# Substitutions in a minibinder against LptC

The target is the LPS export ABC transporter periplasmic protein LptC from Sphingobacteriaceae, possibly a single domain of it.

Target sequence: MLLLPLFFFACENDLKKVQQISSREVNKPVETTIGVDVLYSDSAKVKARMTAPIMLQYTETKKVKPYYEMPKGVHIDFFDTKQKIMSTVTADYAITKNLNKVIELHRNVVVVNDKGDTFKSEELIWDQAAKHFYSNQFSTITQPDGNTMSGNTFRCNEDLSSPEFNQGTGTLFIKEGRKF

Starting binder sequence: DNDYLHIRITNADGETVEVRGRAEKLTLAEMKEIGEFAADIIEEIEKKSGKKQDWKVEIFFAKNKKELLELIKKSQ

Structure prediction before any mutation:
């Protein structure tokens, strides 16, 4: 009698209490960092610098791999091989996964390159191992002359070159008497 | 395996030329080629009319005809 029914009831009550505490602890970060400033390097060259007001670190659980969250927004500068800023990224939210090799940007994602091209989406994913960006959300690129591309699936290189859409629209303006 | 492409070329007076085609994907290179194609069409139109003006080129690109028509419909 004390073996199974009491053990079961005691374990069930303890599991419910543990689940409540674990739910609180899983939803709480292990470490909070204020004023984050992180450098990403490849082959001993800095390729990106990320800043954020707050970063929350979550450690591995049985169900969840470790990750970082930037719930108050993020700013990322990307550098060319001459260490000049080639683009700047902002978003209202970011989360890093896969040991910081995948960075997801969400809400009001804006990228501006050194030519004044502007990318906007609700999602942009930086896959550092694959060395590309992609989005599965509606995205737009606007050039300074007003030309645009928009679509539901976006991909480009880390230098924001070779943007492509699998489905979408584009708009070009051909001004009076000008060659395209 | 090519997807559906629709190009609408519109002047300030609302006159429109529409062209259908195919492409594998929509890239900046494809946008440039479409822009050059549209500029050639515009040049011929302006040569006949004697009027130069601003033009807008709208490009619609989708995997299938149904999605293409939905994109076009959303535009007007």
């Amino acid at each position: 009698m004390l073996l199974l029914p009491l053990f079961f009831f005691a374990c069930e009550n303890d599991l419910k209490k543990v689940q409540q505490i674990s739910s609180r602890e899983v939803n709480k970060p292990v470490e909070t960092t204020i004023g984050v400033d992180v450098l990403y390097s490849d082959s001993a060259k800095v390729k990106a610098r990320m800043t954020a007001p707050i970063m929350l670190q979550y450690t591995e659980t049985k169900k969840v791999k470790p990750y970082y969250e930037m719930p108050k927004g993020v700013h990322i500068d990307f550098f060319d091989t001459k260490q000049k800023i080639m683009s700047t990224v902002t978003a209202d939210y970011a989360i890093t996964k896969n040991l910081n090799k995948v960075i997801e940007l969400h809400r009001n994602v804006v990228v501006v390159n050194d030519k004044g091209d502007t990318f906007k989406s609700e999602e942009l994913i930086w896959d550092q191992a694959a060395k590309h960006f992609y989005s599965n959300q509606f995205s737009t690129i606007t050039q300074p002359d007003g030309n645009t591309m928009s679509g539901n699936t976006f991909r480009c290189n880390e230098d924001l070159s070779s943007p492509e859409f699998n489905q979408g629209t584009g708009t070009l303006f051909i001004k009076e008497g000008r060659k395209f | 395996d090519n997807d559906y492409l629709h190009i609408r070329i519109t002047n300030a007076d609302g006159e429109t030329v529409e062209v259908r085609g195919r492409a594998e994907k929509l890239t900046l290179a494809e946008m440039k080629e479409i822009g050059e194609f549209a500029a050639d069409i515009i040049e011929e139109i302006e040569k006949k009319s004697g009027k130069k003006q601003d033009w807008k080129v709208e490009i619609f690109f989708a995997k299938n005809k149904k999605e293409l028509l939905e994109l076009i419909k959303k535009s007007q």

All structures and outcomes here are computed predictions, and real binding may differ.

## 1. F61V

F61V is predicted to bind better than the starting design. In binder strand 3, valine keeps the backbone hydrogen bond to target G168 but gives up phenylalanine's contact with N166. Binder K25 now reaches target N166, and binder L26 meets target G168 and T169, while binder L71 leaves G168. The smaller, strand-favoring side chain may let the neighboring loop settle closer. This mutant becomes the reference, the best design so far, on which new mutants are built and judged.

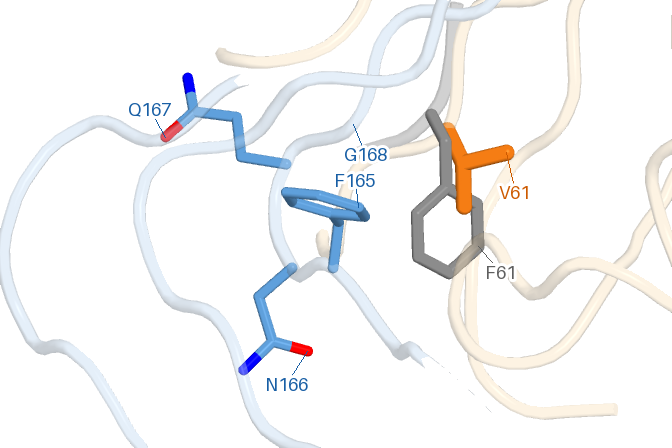
F61V near target F165, N166, Q167 and G168, with the old side chain gray, the new one orange and target residues blue. Each close-up shows one of several predicted models, with close polar atoms joined by dashes; the text counts only contacts that most of the models share.

## 2. T27D, A39I

T27D with A39I leaves predicted binding about the same. In binder helix 1, isoleucine extends alanine's contact with target F180 to I174 and R178, while binder position 27 stays against target E164. Salt bridges form elsewhere, but binder L26 and V57 lose side-chain contact with target M149 and L172, respectively. Gains and losses may cancel, and neither substitution is kept.

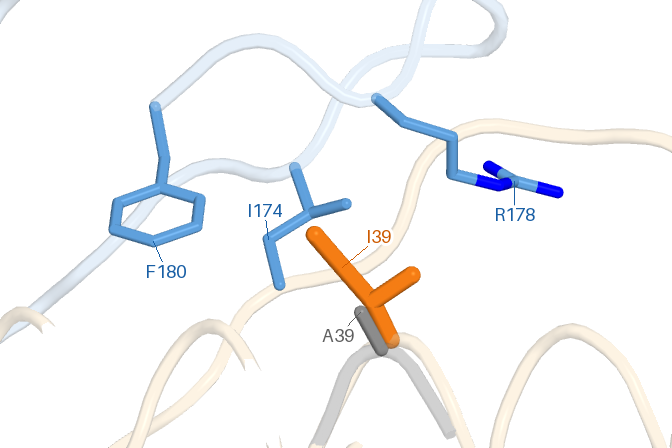
A39I beside target I174, R178 and F180.

## 3. L28W, M31H, W55V, L71H

The mutant combining L28W, M31H, W55V and L71H is far less likely to bind, by the model, and is discarded. It cannot be placed reliably on the target. In the reference, binder M31 lies against target M149, G170 and L172, and binder W55 pairs its backbone with target I174. A polar histidine on that greasy patch, with added bulk at binder position 28, could be disruptive, but no substitution is isolated.

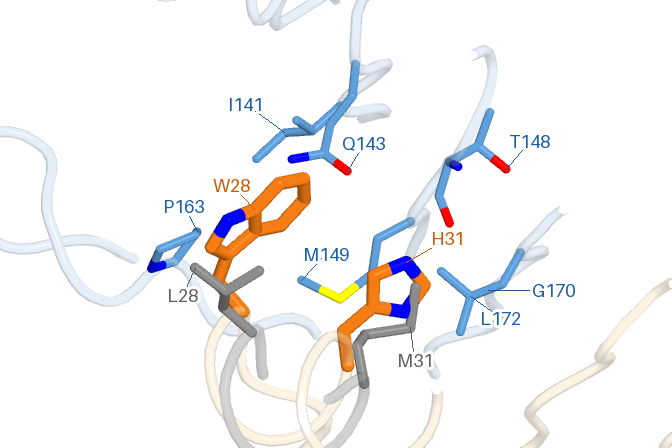
M31H and L28W among target residues including M149, P163, G170 and L172.

## 4. K32N, A39I

K32N with A39I is predicted to strengthen binding. Binder N32 rests against target F180, which the lysine only grazes, and binder I39 again spans target I174, R178 and F180. Binder K25 gains a salt bridge to target E164. Fuller coverage of F180 may help, but I39 makes the same contacts in mutant 2 without a net gain, so it cannot take sole credit. Both substitutions enter the reference.

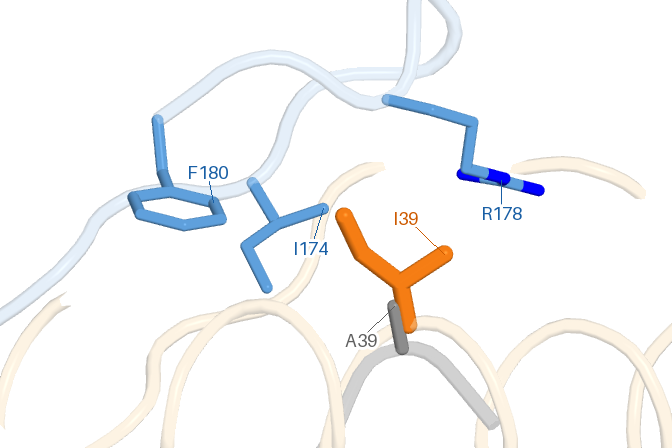
A39I with target I174, R178 and F180.

## 5. L26I, M31L, K52N, L71F

Together, L26I, M31L, K52N and L71F are predicted to weaken binding. Binder position 26 loses target M149, position 31 loses target G170 and L172, and binder I59 also leaves L172. Binder N52 retains target E176, and F71 spreads across target Q167 to T169. Thinner hydrophobic coverage of M149 and L172 plausibly outweighs the added contacts. The reference stands.

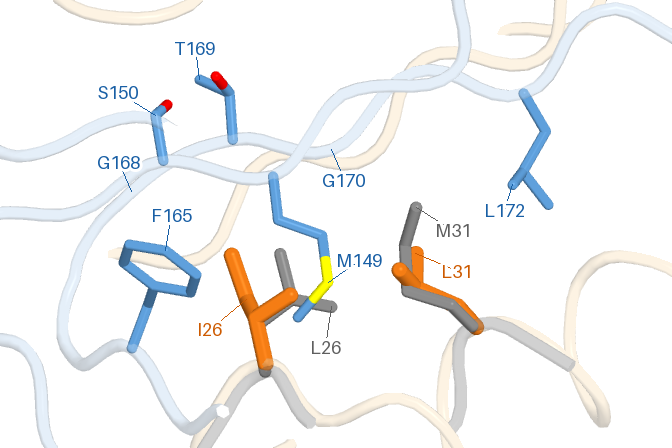
L26I and M31L near target M149, F165, G170 and L172.

## 6. R20P

R20P makes little difference to predicted binding and is not kept. Neither side chain at this site in binder strand 2 engages the target consistently. Proline often disrupts strands, but no penalty is evident here.

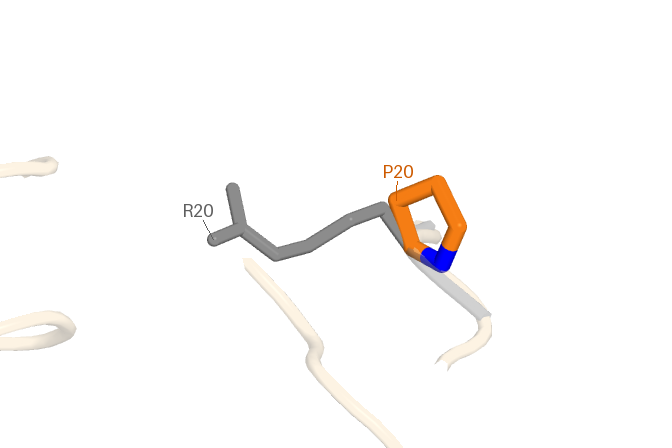
R20P, with no target residue near enough to draw.

## 7. K25S, K56R, V57L, I59R

With K25S, K56R, V57L and I59R, the binder is predicted to bind much worse, and the model finds no dependable arrangement of the complex. Serine cannot reproduce binder K25's salt bridge to target E164, and arginine puts a charge where binder I59 covers target G170 and L172. Either could contribute, as could the other two changes in strand 3. All four are dropped.

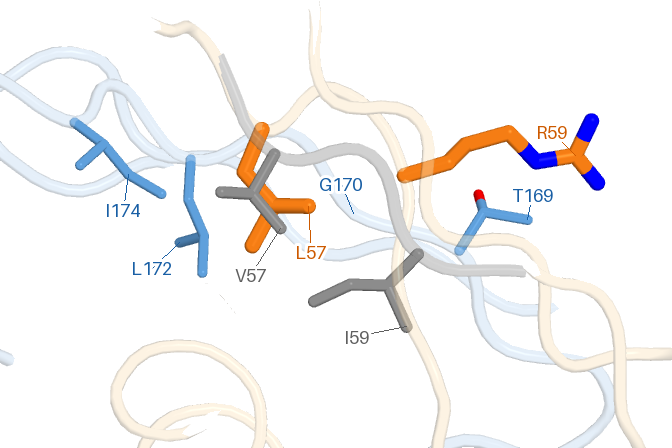
V57L and I59R alongside target T169, G170, L172 and I174.

## 8. Q53T

Q53T is predicted to bind about as well as the reference, which is retained. Glutamine in this binder loop skims target I174, K175, E176 and R178, whereas threonine brushes only E176. Such marginal contacts appear to be dispensable.

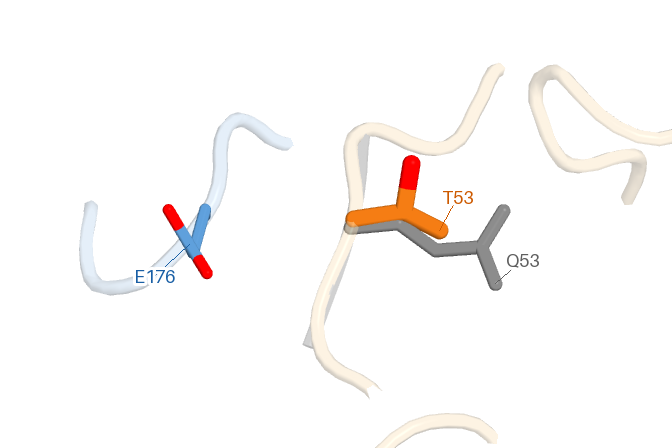
Q53T next to target E176.

## 9. I42Q, I59Q

Pairing I42Q with I59Q makes binding far less likely, by the model, and the pair is rejected. In the reference, binder I42 contacts target I174, and binder I59 contacts target G170 and L172. The mutant's position is too uncertain to assign new contacts. Polar amides probably suit these nonpolar surfaces poorly, though the two effects cannot be separated.

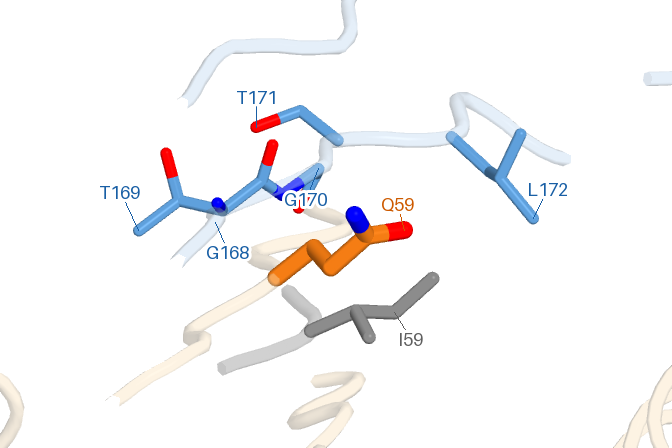
I59Q, overlaid on the reference pose, with target G168 through L172.

## 10. N32W, I42Y, F60N, A62D

N32W, I42Y, F60N and A62D together are predicted to weaken binding greatly, leaving no trustworthy model of the complex. In the reference, these binder positions meet target F180, I174, T169 and, lightly, Q167, respectively. Two large aromatics may crowd helix 1, while asparagine and aspartate may destabilize strand 3. None is carried forward.

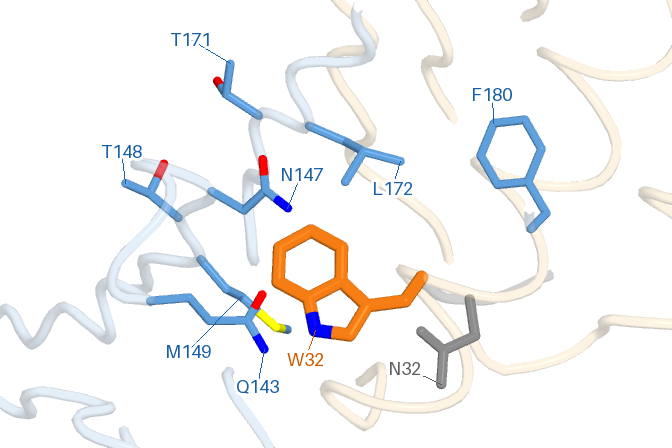
N32W amid target residues including M149, L172 and F180.

## 11. L26M, K56R, V61A, E67N

The mutant carrying L26M, K56R, V61A and E67N is predicted to bind worse and is set aside. Binder M26 keeps the backbone hydrogen bond to target F165 and the contact with T169, but loses M149 and G168. The other three positions retain their partners. A poorer fit at binder position 26 is one possible cause, and alanine's weaker strand preference is another.

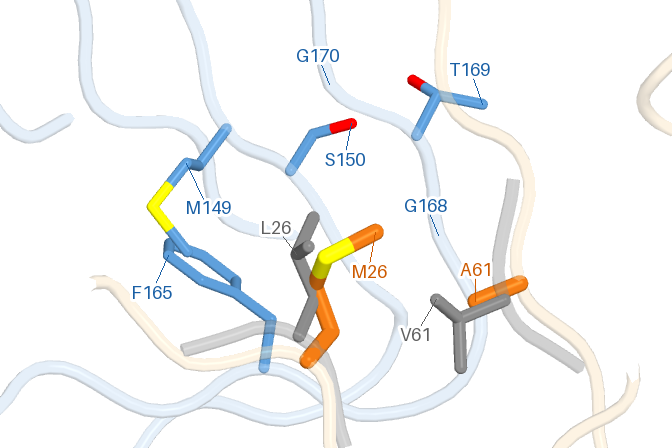
L26M and V61A near target M149, F165, G168 and T169.

## 12. L26H, K56A

L26H with K56A is predicted to weaken binding sharply. Histidine keeps leucine's partners and even adds hydrogen bonds to the target backbone at S150 and T169. Binder A56 retains target F173 but loses T171, and binder M31 leaves target G170. Burying a polar ring or shortening the lysine may cost more than the new bonds return, although the contacts alone do not explain so large a drop. The reference is unchanged.

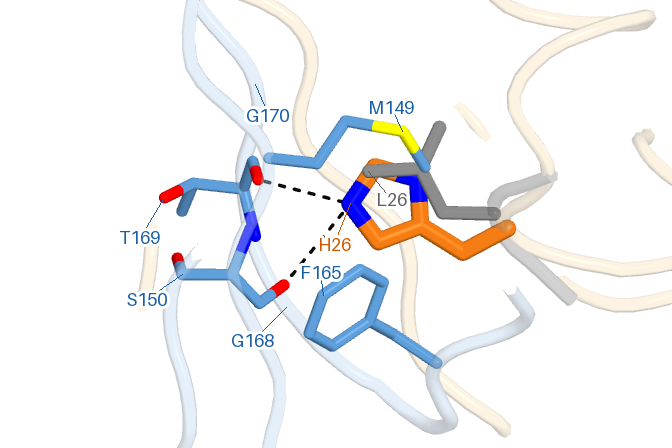
L26H with target M149, S150, F165 and T169.

## 13. D3N, E30L, Q53T, E58D

Combining D3N, E30L, Q53T and E58D makes binding more likely, by the model. Binder D58 hydrogen-bonds to target T171, which the longer glutamate only brushes, and binder T53 gains a backbone hydrogen bond with target R178. The like charges of binder D54 and target E176 are no longer close, though binder N32 loses target F180. Binder positions 3 and 30 have no stable target contact before or after.

The new bonds and reduced repulsion may explain the gain. Since Q53T alone is neutral in mutant 8, at least one companion seems necessary. All four join the reference.

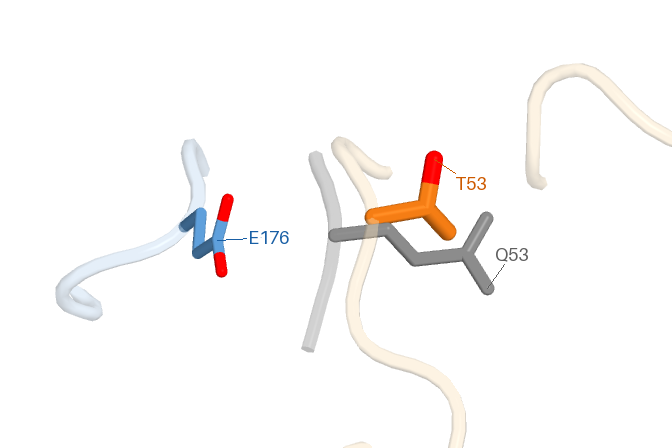
Q53T beside target E176.

## 14. G35D, E46D

G35D with E46D leaves predicted binding essentially level. Binder D35 contacts target L172 more fully than glycine does and forms a salt bridge with R178, while binder position 46 switches its bridge from target R178 to K179. Binder E36 and I39 both lose target F180, and I39 also loses R178, perhaps offsetting the gain. Neither substitution is adopted.

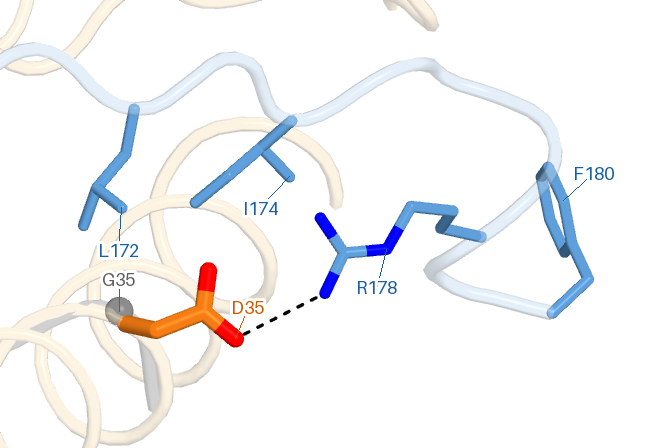
G35D among target L172, I174, R178 and F180.

## 15. N2L, N11D, T27S, I34V

The mutant with N2L, N11D, T27S and I34V is about as likely to bind as the reference, by the model. Serine loosens binder position 27's contact with target E164, and the other three sites make no lasting target contact in either form. These positions seem tolerant of the changes, and the reference stays.

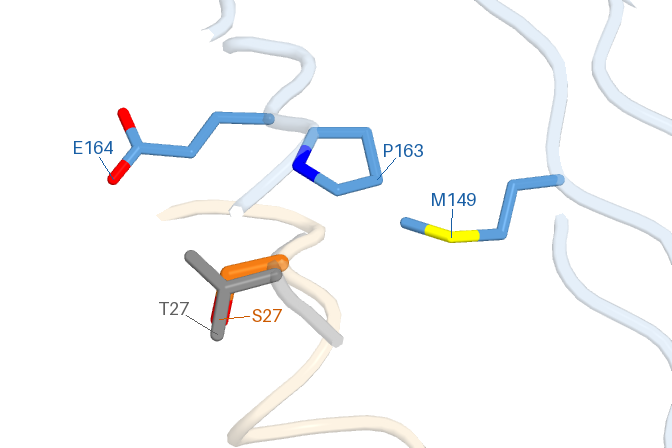
T27S near target M149, P163 and E164.

## 16. L26I

L26I alone has no appreciable effect on predicted binding and is not retained. Isoleucine preserves leucine's contacts with target M149, G168 and T169 and its backbone bond to F165. Although the reference has changed since mutant 5, this suggests that the loss there involves the accompanying substitutions.

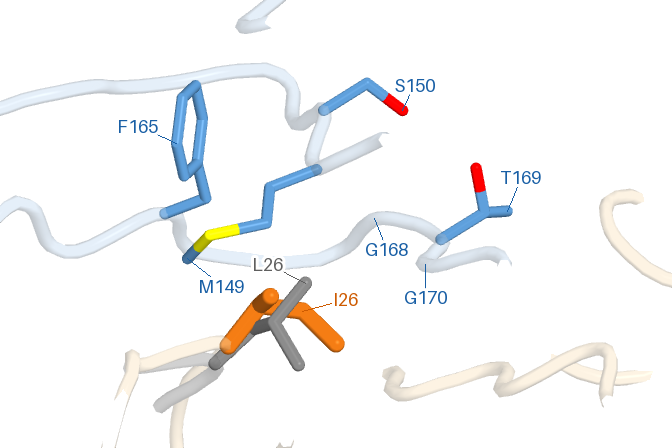
L26I against target M149, F165, G168 and T169.

## Final design and target preferences

Mutant 13 is the best design overall and is predicted to bind far better than the start, with a confidently modelled interface. It carries D3N, E30L, K32N, A39I, Q53T, E58D and F61V.

Final binder sequence: DNNYLHIRITNADGETVEVRGRAEKLTLALMNEIGEFAIDIIEEIEKKSGKKTDWKVDIFVAKNKKELLELIKKSQ

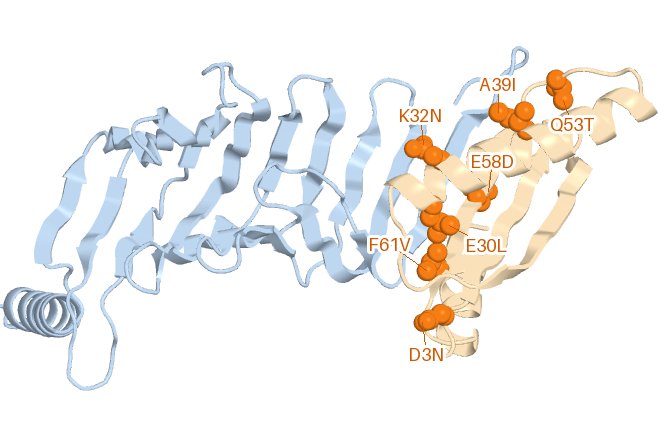
The final complex, with the target pale blue, the binder pale orange and side chains that differ from the start as orange spheres.

The predictions favor a binder that pairs a strand with the target, using the backbones of W55, V57, I59 and V61 to bond with target I174, L172, G170 and G168. Valine is preferred to phenylalanine at binder position 61, the only gain traced to a single substitution.

Around this pairing, they favor nonpolar binder side chains: leucine or isoleucine at 26 against target M149, methionine at 31 and isoleucine at 59 over target L172, and isoleucines at 39 and 42 beside target I174. The favored design also links binder K25, E46 and D58 to target E164, R178 and T171 through polar contacts, although their separate contributions are untested.

The predictions argue against polar or charged replacements at binder positions 26, 31, 42 and 59, and against added aromatic bulk on helix 1's contact face, with the caveat that all were tested in combinations. Extra hydrogen bonds and salt bridges do not reliably improve predicted binding when they come at the expense of hydrophobic contact.